Target, dTDP-4-keto-6-deoxy-D-glucose epimerase from Nocardiaceae: MRIRELAISGAWEFVPQLHGDSRGYFAEQFKVSEFERAVGRPFDLRQVNTSTSAAGVLRGIHYTEDPPGQAKYVTCLRGAFLDVVVDLRPNSPTFGQWDSVIIDGTQRNSVFVAEGLGHALLSLADDSTTTYLCSLEYTPEFDRDLDAFDPDLGIDWPTTDLDGNPLTYIRSAKDQVAPSFRDTFHLSATDH

Starting design, an 82-residue minibinder: SEALEAFLNARNNGEFQRGLERVLEVLAETEPTRDVKARFAELYRKARRPGLSPEEERELARQIVAVVQESQRQSEARRAAQ

This is the structural model for those sequences.
């Protein structure tokens, strides 16, 4: 398994070895020993979610108030997503910065997102499917959202899928009305 | 609107939470300003807490509906100016 930390501390890409033959392939999607060796702590699994999204569906930016926070281990099973991580930790040297990874069903790669980070997924194909491990069960009083198109975050969302076809973004009502980064963190108009 | 009135008249937490989801849809249709989104987000956070009393639910519902109605008026004003 190839493992690398992203530009945002606490975010990691996991790329499994695929074992193929005439029947298809096998991959170890999550191994406790590999995770603990790379990240340096156990993953406290509390809930597993699955989502399926049409092309252009954008989910996020979502985060959990920390404490308690929620860590996620996000795997693409079919199709493809742009997986975006945003540093929403006020004391981090990368606060307000983002990084991204394409996750897809061919690589079977995953993104680990530590507590305090924001997360978003843009589906790049119809029937794109994720499964993700969560370190916190559904706890709506700590659920938070930010506007994915916030100019102070400056996320460079692709306007086309991987084949160059135009995407039309589709968002939930909750994500459409999400507040700004600046208002949420009580930043002045000139803060960086 | 029927969604806003139903939300104001929610009889228990289940109706309150389902009504809140419909109110989100109404708000999104108004294309809310940044200021409206910020004020709604604070009320939404409070509305999602466990253990709200019926009095707290009624007060939050009034405040939330007031914010959404403000956004509806702003939306109508923008359309009238076209």
């Amino acid at each position: 398994m190839r493992i690398r930390e992203l530009a945002i501390s606490g975010a990691w890409e996991f790329v499994p070895q695929l074992h193929g033959d005439s029947r298809g392939y096998f991959a170890e999607q999550f191994k406790v020993s590999e995770f603990e060796r790379a990240v340096g702590r156990p993953f406290d699994l509390r809930q597993v979610n699955t989502s399926t999204s049409a092309a252009g569906v954008l989910r996020g930016i979502h985060y959990t108030e920390d404490p308690p926070g929620q860590a996620k281990y996000v795997t693409c099973l079919r199709g493809a997503f742009l997986d975006v991580v945003v540093d929403l930790r006020p004391n981090s040297p990368t606060f307000g910065q983002w990084d991204s990874v394409i996750i897809d069903g061919t690589q079977r790669n995953s993104v680990f997102v530590a507590e305090g980070l924001g997360h978003a997924l843009l589906s790049l194909a119809d029937d794109s499917t994720t499964t993700y491990l969560c370190s916190l069960e559904y706890t709506p009083e700590f659920d938070r959202d930010l506007d994915a198109f916030d100019p102070d975050l400056g996320i460079d969302w692709p306007t086309t899928d991987l084949d160059g076809n135009p995407l039309t973004y589709i968002r939930s009502a909750k994500d459409q009305v999400a507040p700004s980064f600046r208002d949420t963190f009580h930043l002045s108009a000139t803060d960086h | 609107s029927e969604a806003l009135e139903a939300f104001l008249n929610a009889r228990n937490n289940g109706e309150f939470q389902r009504g809140l989801e419909r109110v989100l849809e109404v708000l999104a249709e108004t294309e809310p300003t940044r200021d409206v989104k910020a004020r709604f987000a604070e009320l939404y956070r409070k509305a999602r807490r466990p253990g709200l009393s019926p009095e707290e639910e009624r007060e939050l519902a009034r405040q939330i509906v007031a914010v959404v109605q403000e956004s509806q008026r702003q939306s109508e004003a923008r359309r009238a100016a076209q």

The site centres on the target stretch from Ala173 to Asp183, which the binder covers with helix 2, helix 3 and the loop between them. The far end of helix 3 and the following loop reach a second target patch, formed by Tyr138, Pro140, Glu141 and Arg144.

All structures here are predicted, and the binding outcomes are computed from their interfaces rather than measured. Each mutant is made from, and compared with, the incumbent, the best design so far.

## Mutant 1: R34E

R34E, in helix 3, is predicted to bind far worse than the starting design. Binder Arg34 forms a salt bridge with target Asp183, although it also lies near the target's positive Arg182. Glutamate leaves the binder without a reliable placement, plausibly because attraction to Asp183 becomes repulsion.

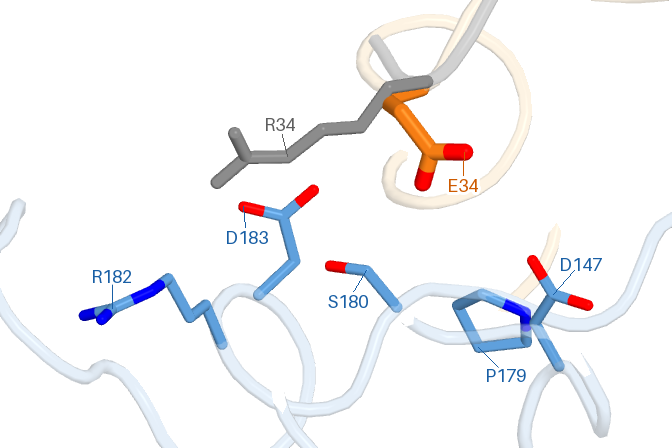
R34E, with the old side chain in gray, the new one in orange, and target residues including Arg182 and Asp183 in blue. These views use one predicted model apiece and draw its polar contacts as dashes; the text counts only contacts that most of the models share.

## Mutant 2: L24Q

With L24Q in helix 2, predicted binding is much worse. Binder Leu24 rests against target Lys174, whose long hydrocarbon stem can accommodate a nonpolar neighbour. A polar amide probably suits that surface poorly, and no dependable complex emerges.

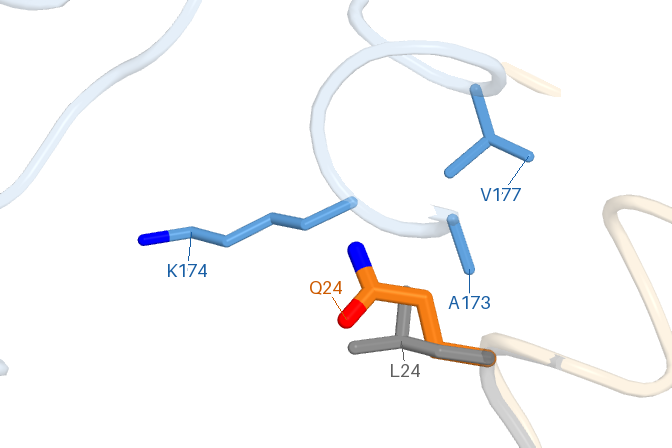
L24Q laid onto the earlier pose, beside target Ala173, Lys174 and Val177.

## Mutant 3: L27W

The helix 2 mutant L27W is predicted to bind far worse. Binder Leu27 makes a hydrophobic contact with target Val177, whereas the mutant cannot be positioned with confidence. Tryptophan is also hydrophobic, so its bulk or shape is the likelier problem.

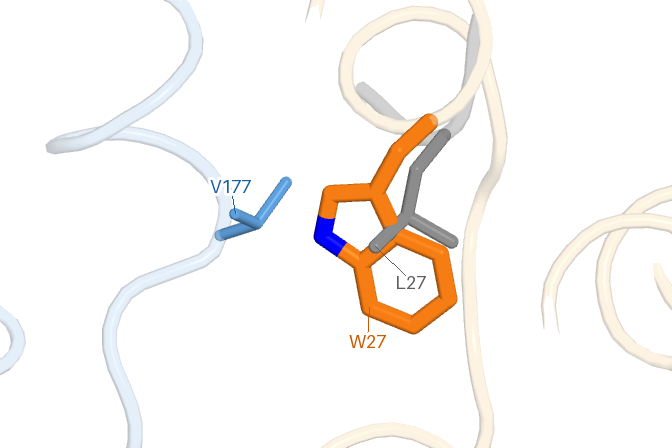
L27W superimposed on the earlier pose, with target Val177.

## Mutant 4: R34D

R34D makes predicted binding far worse. Aspartate cannot reproduce the salt bridge from binder Arg34 to target Asp183, and the binding mode becomes uncertain. As with glutamate, any attraction to target Arg182 appears insufficient to compensate.

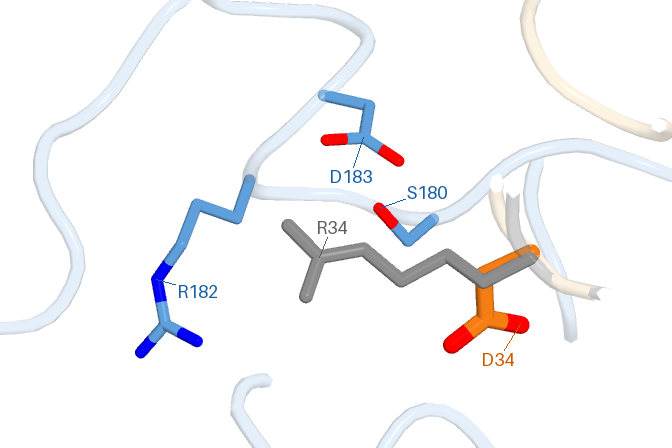
R34D laid onto the earlier pose, near target Ser180, Arg182 and Asp183.

## Mutant 5: A28V

A28V, in helix 2, is predicted to bind worse. Binder Ala28 sits against target Ala173 and Gln176. Valine retains both and adds target Val177, but binder Arg34 loses its close packing with target Asp183. The branched side chain may alter how the binder sits, gaining a local contact at the expense of one elsewhere.

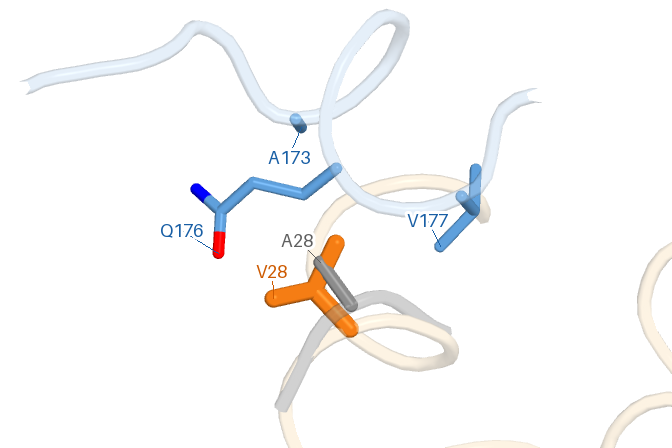
A28V with target Ala173, Gln176 and Val177.

## Mutant 6: R34M

The prediction for R34M is far worse binding. Methionine offers much of arginine's length but no charge to pair with target Asp183, and the model finds no convincing arrangement. Together with the acidic replacements, this suggests that binder position 34 needs its positive charge. The starting design remains the incumbent.

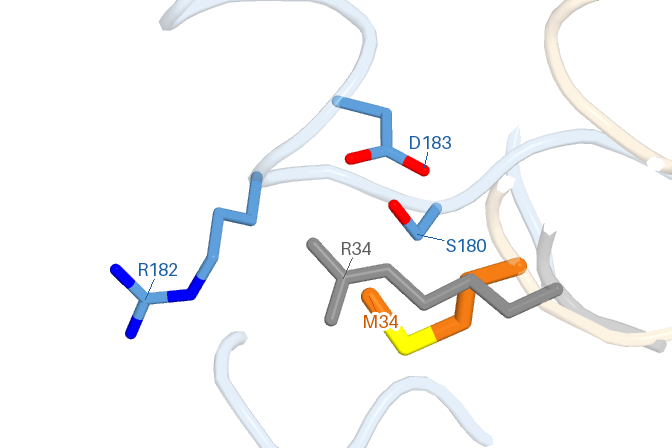
R34M beside target Ser180, Arg182 and Asp183.

## Mutant 7: R45K

R45K, in helix 3, is predicted to bind far better and becomes the incumbent. Both arginine and lysine lie against target Arg144, placing like charges close together, so these contacts do not explain the gain. One possibility is that lysine's smaller charged group is easier to accommodate there.

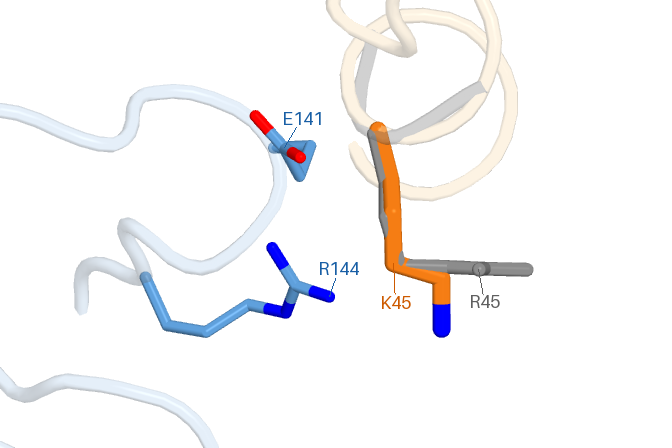
R45K with target Glu141 and Arg144.

## Mutant 8: Y44W

Adding Y44W in helix 3 gives a mutant predicted to bind much worse than the R45K incumbent. Binder Tyr44 lies against target Lys174, a common pairing of an aromatic ring with lysine. Tryptophan yields no trustworthy placement, suggesting that aromatic character alone is insufficient.

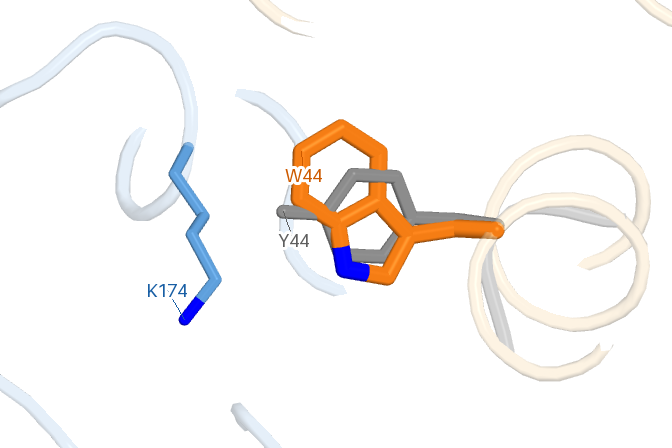
Y44W overlaid on the earlier pose, next to target Lys174.

## Mutant 9: E25I

E25I, in helix 2, is predicted to bind far worse. Binder Glu25 only grazes target Ala173; isoleucine makes no consistent target contact, and the binder shifts position. So slight a contact does not account for the loss, though a hydrophobic residue here might encourage a different orientation.

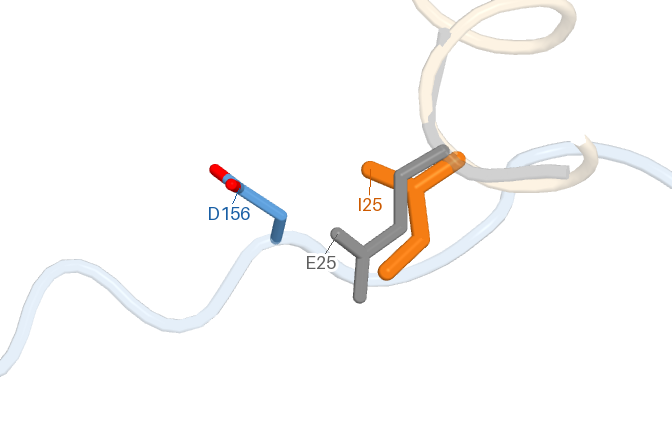
E25I with the old binder laid onto the new pose, showing target Asp156.

## Mutant 10: Y44F

Predicted binding is far worse with Y44F. Phenylalanine keeps the ring that meets target Lys174 and removes only the hydroxyl, yet the complex is no longer well defined. The hydroxyl therefore seems to matter, although the modelled contacts show no hydrogen bond from it to the target.

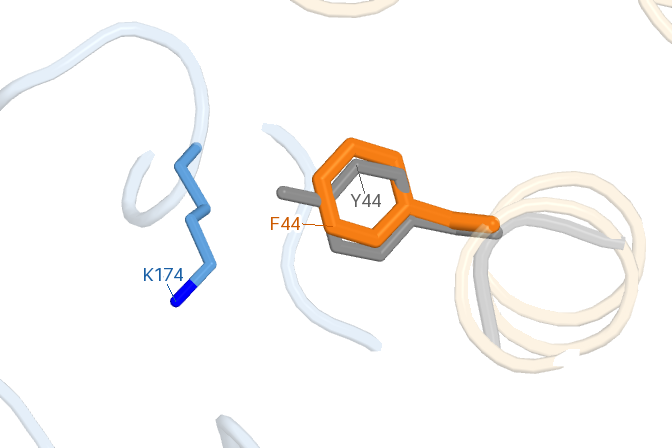
Y44F laid onto the earlier pose, with target Lys174.

## Mutant 11: L24E

The L24E mutant is predicted to bind far worse. Glutamate could in principle pair with target Lys174, but the binder finds no secure position. As with glutamine, the result suggests that binder Leu24 serves as a nonpolar partner for this lysine, a role that opposite charge does not fill.

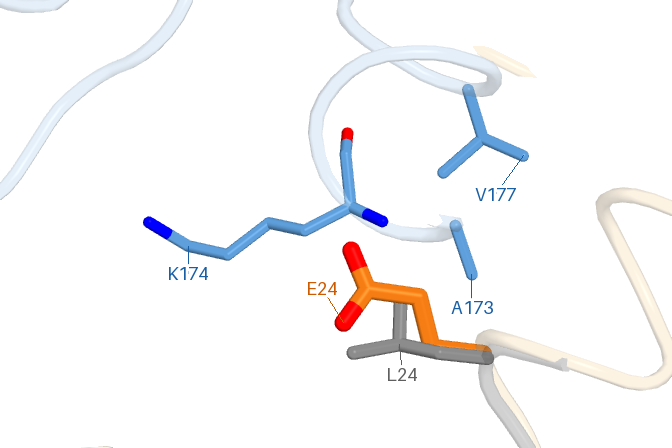
L24E superimposed on the earlier pose, near target Ala173, Lys174 and Val177.

## Mutant 12: P32Y

For P32Y, in the loop between helices 2 and 3, predicted binding is much worse. Binder Pro32 touches target Val177, and with tyrosine the interface is unresolved. Losing proline's backbone constraint could loosen the loop, or the larger ring could crowd the contact.

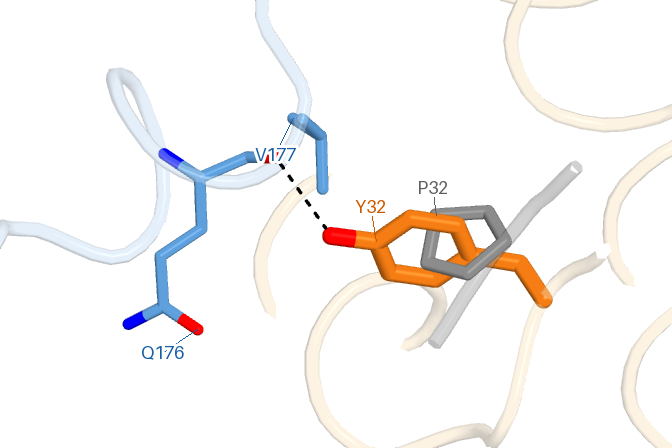
P32Y beside target Gln176 and Val177.

## Mutant 13: L24V

L24V is predicted to bind better and is carried forward with R45K. Valine preserves leucine's contact with target Lys174 and adds target Ala173, against which binder Glu25 now also settles. Unlike glutamine and glutamate, valine keeps the position nonpolar, and its shorter reach may let helix 2 approach more closely.

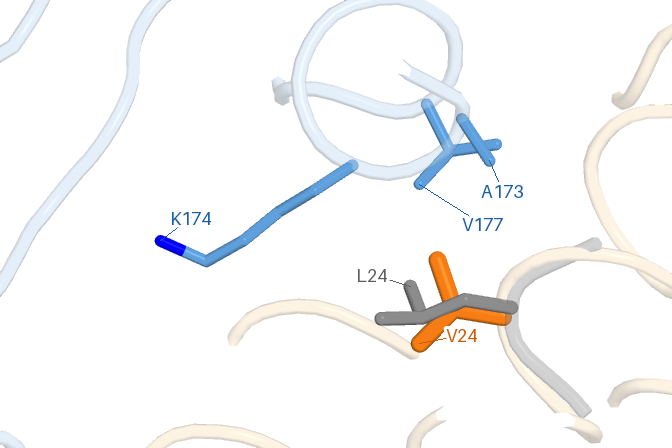
L24V with target Ala173, Lys174 and Val177.

## Mutant 14: R48Q

With R48Q, at the end of helix 3, the design is predicted to bind better, and the replacement joins the incumbent. Binder Arg48 hydrogen-bonds to target Tyr138 and leans on target Pro140; glutamine keeps only the Pro140 contact. The contacts alone do not explain the improvement, but less positive charge near the patch containing target Arg144 might help.

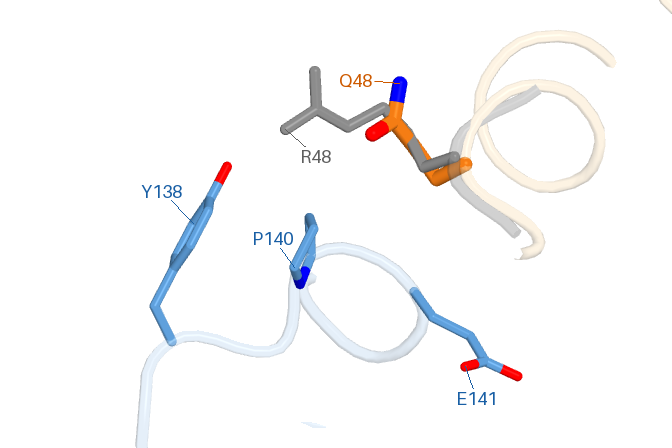
R48Q near target Tyr138, Pro140 and Glu141.

## Mutant 15: L27W

On the L24V+R45K+R48Q incumbent, L27W is predicted to bind far worse. Exchanging the leucine that meets target Val177 again leaves the binder's position in doubt. The same outcome in two backgrounds points to a local limit on size or shape.

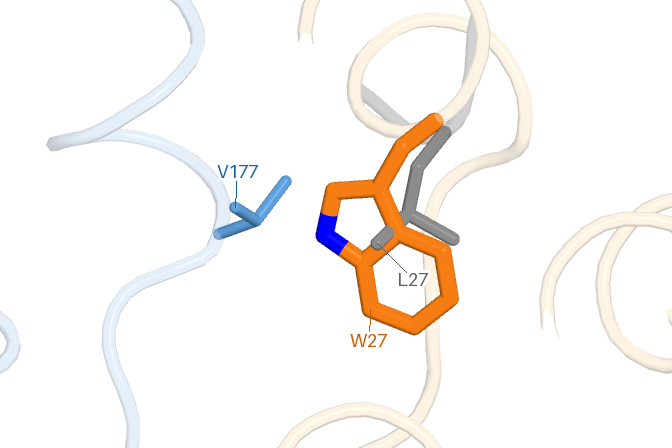
L27W overlaid on the earlier pose, beside target Val177.

## Mutant 16: Y44G

Y44G leads to much worse predicted binding. Glycine removes the side chain that lies against target Lys174 and may also destabilize helix 3, and no reliable complex results. With tryptophan and phenylalanine also disfavoured, binder position 44 appears to need tyrosine's particular combination of ring and hydroxyl.

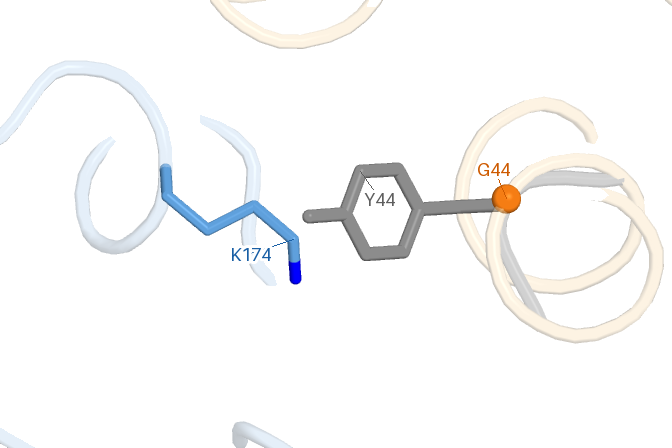
Y44G laid onto the earlier pose, near target Lys174.

## Final design

The best design overall is L24V+R45K+R48Q, which has a confidently modelled interface and is predicted to bind far better than the start.

Final sequence: SEALEAFLNARNNGEFQRGLERVVEVLAETEPTRDVKARFAELYKKAQRPGLSPEEERELARQIVAVVQESQRQSEARRAAQ

In this model, binder Lys45 forms a salt bridge with target Glu65 while staying beside target Arg144. Binder Phe40 also meets target Val177, and binder Lys37 reaches target Ala178. These added contacts cannot be assigned to any single replacement.

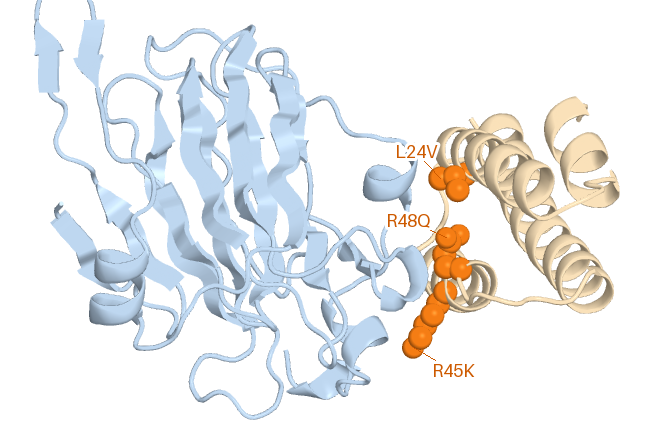
The whole final complex, with the target in pale blue, the binder in pale orange and side chains that differ from the start as orange spheres.

## What the target favours

The predictions favour compact nonpolar side chains along the target stretch from Ala173 to Val177. On the binder, that means valine at 24 against Ala173 and Lys174, alanine at 28 against Ala173 and Gln176, and leucine at 27 and proline at 32 against Val177. Binder Glu25 is preferred to isoleucine despite its modest contact.

Along binder helix 3, they favour arginine at 34 to pair with target Asp183 and tyrosine at 44 against target Lys174. At the second patch, lysine at 45 and glutamine at 48 are both preferred to arginine, with the larger predicted gain at 45.

The binder replacements they disfavour are polar or acidic residues at 24, bulkier side chains at 27, 28 or 32, loss of the positive charge at 34, and exchange of Tyr44, even for phenylalanine.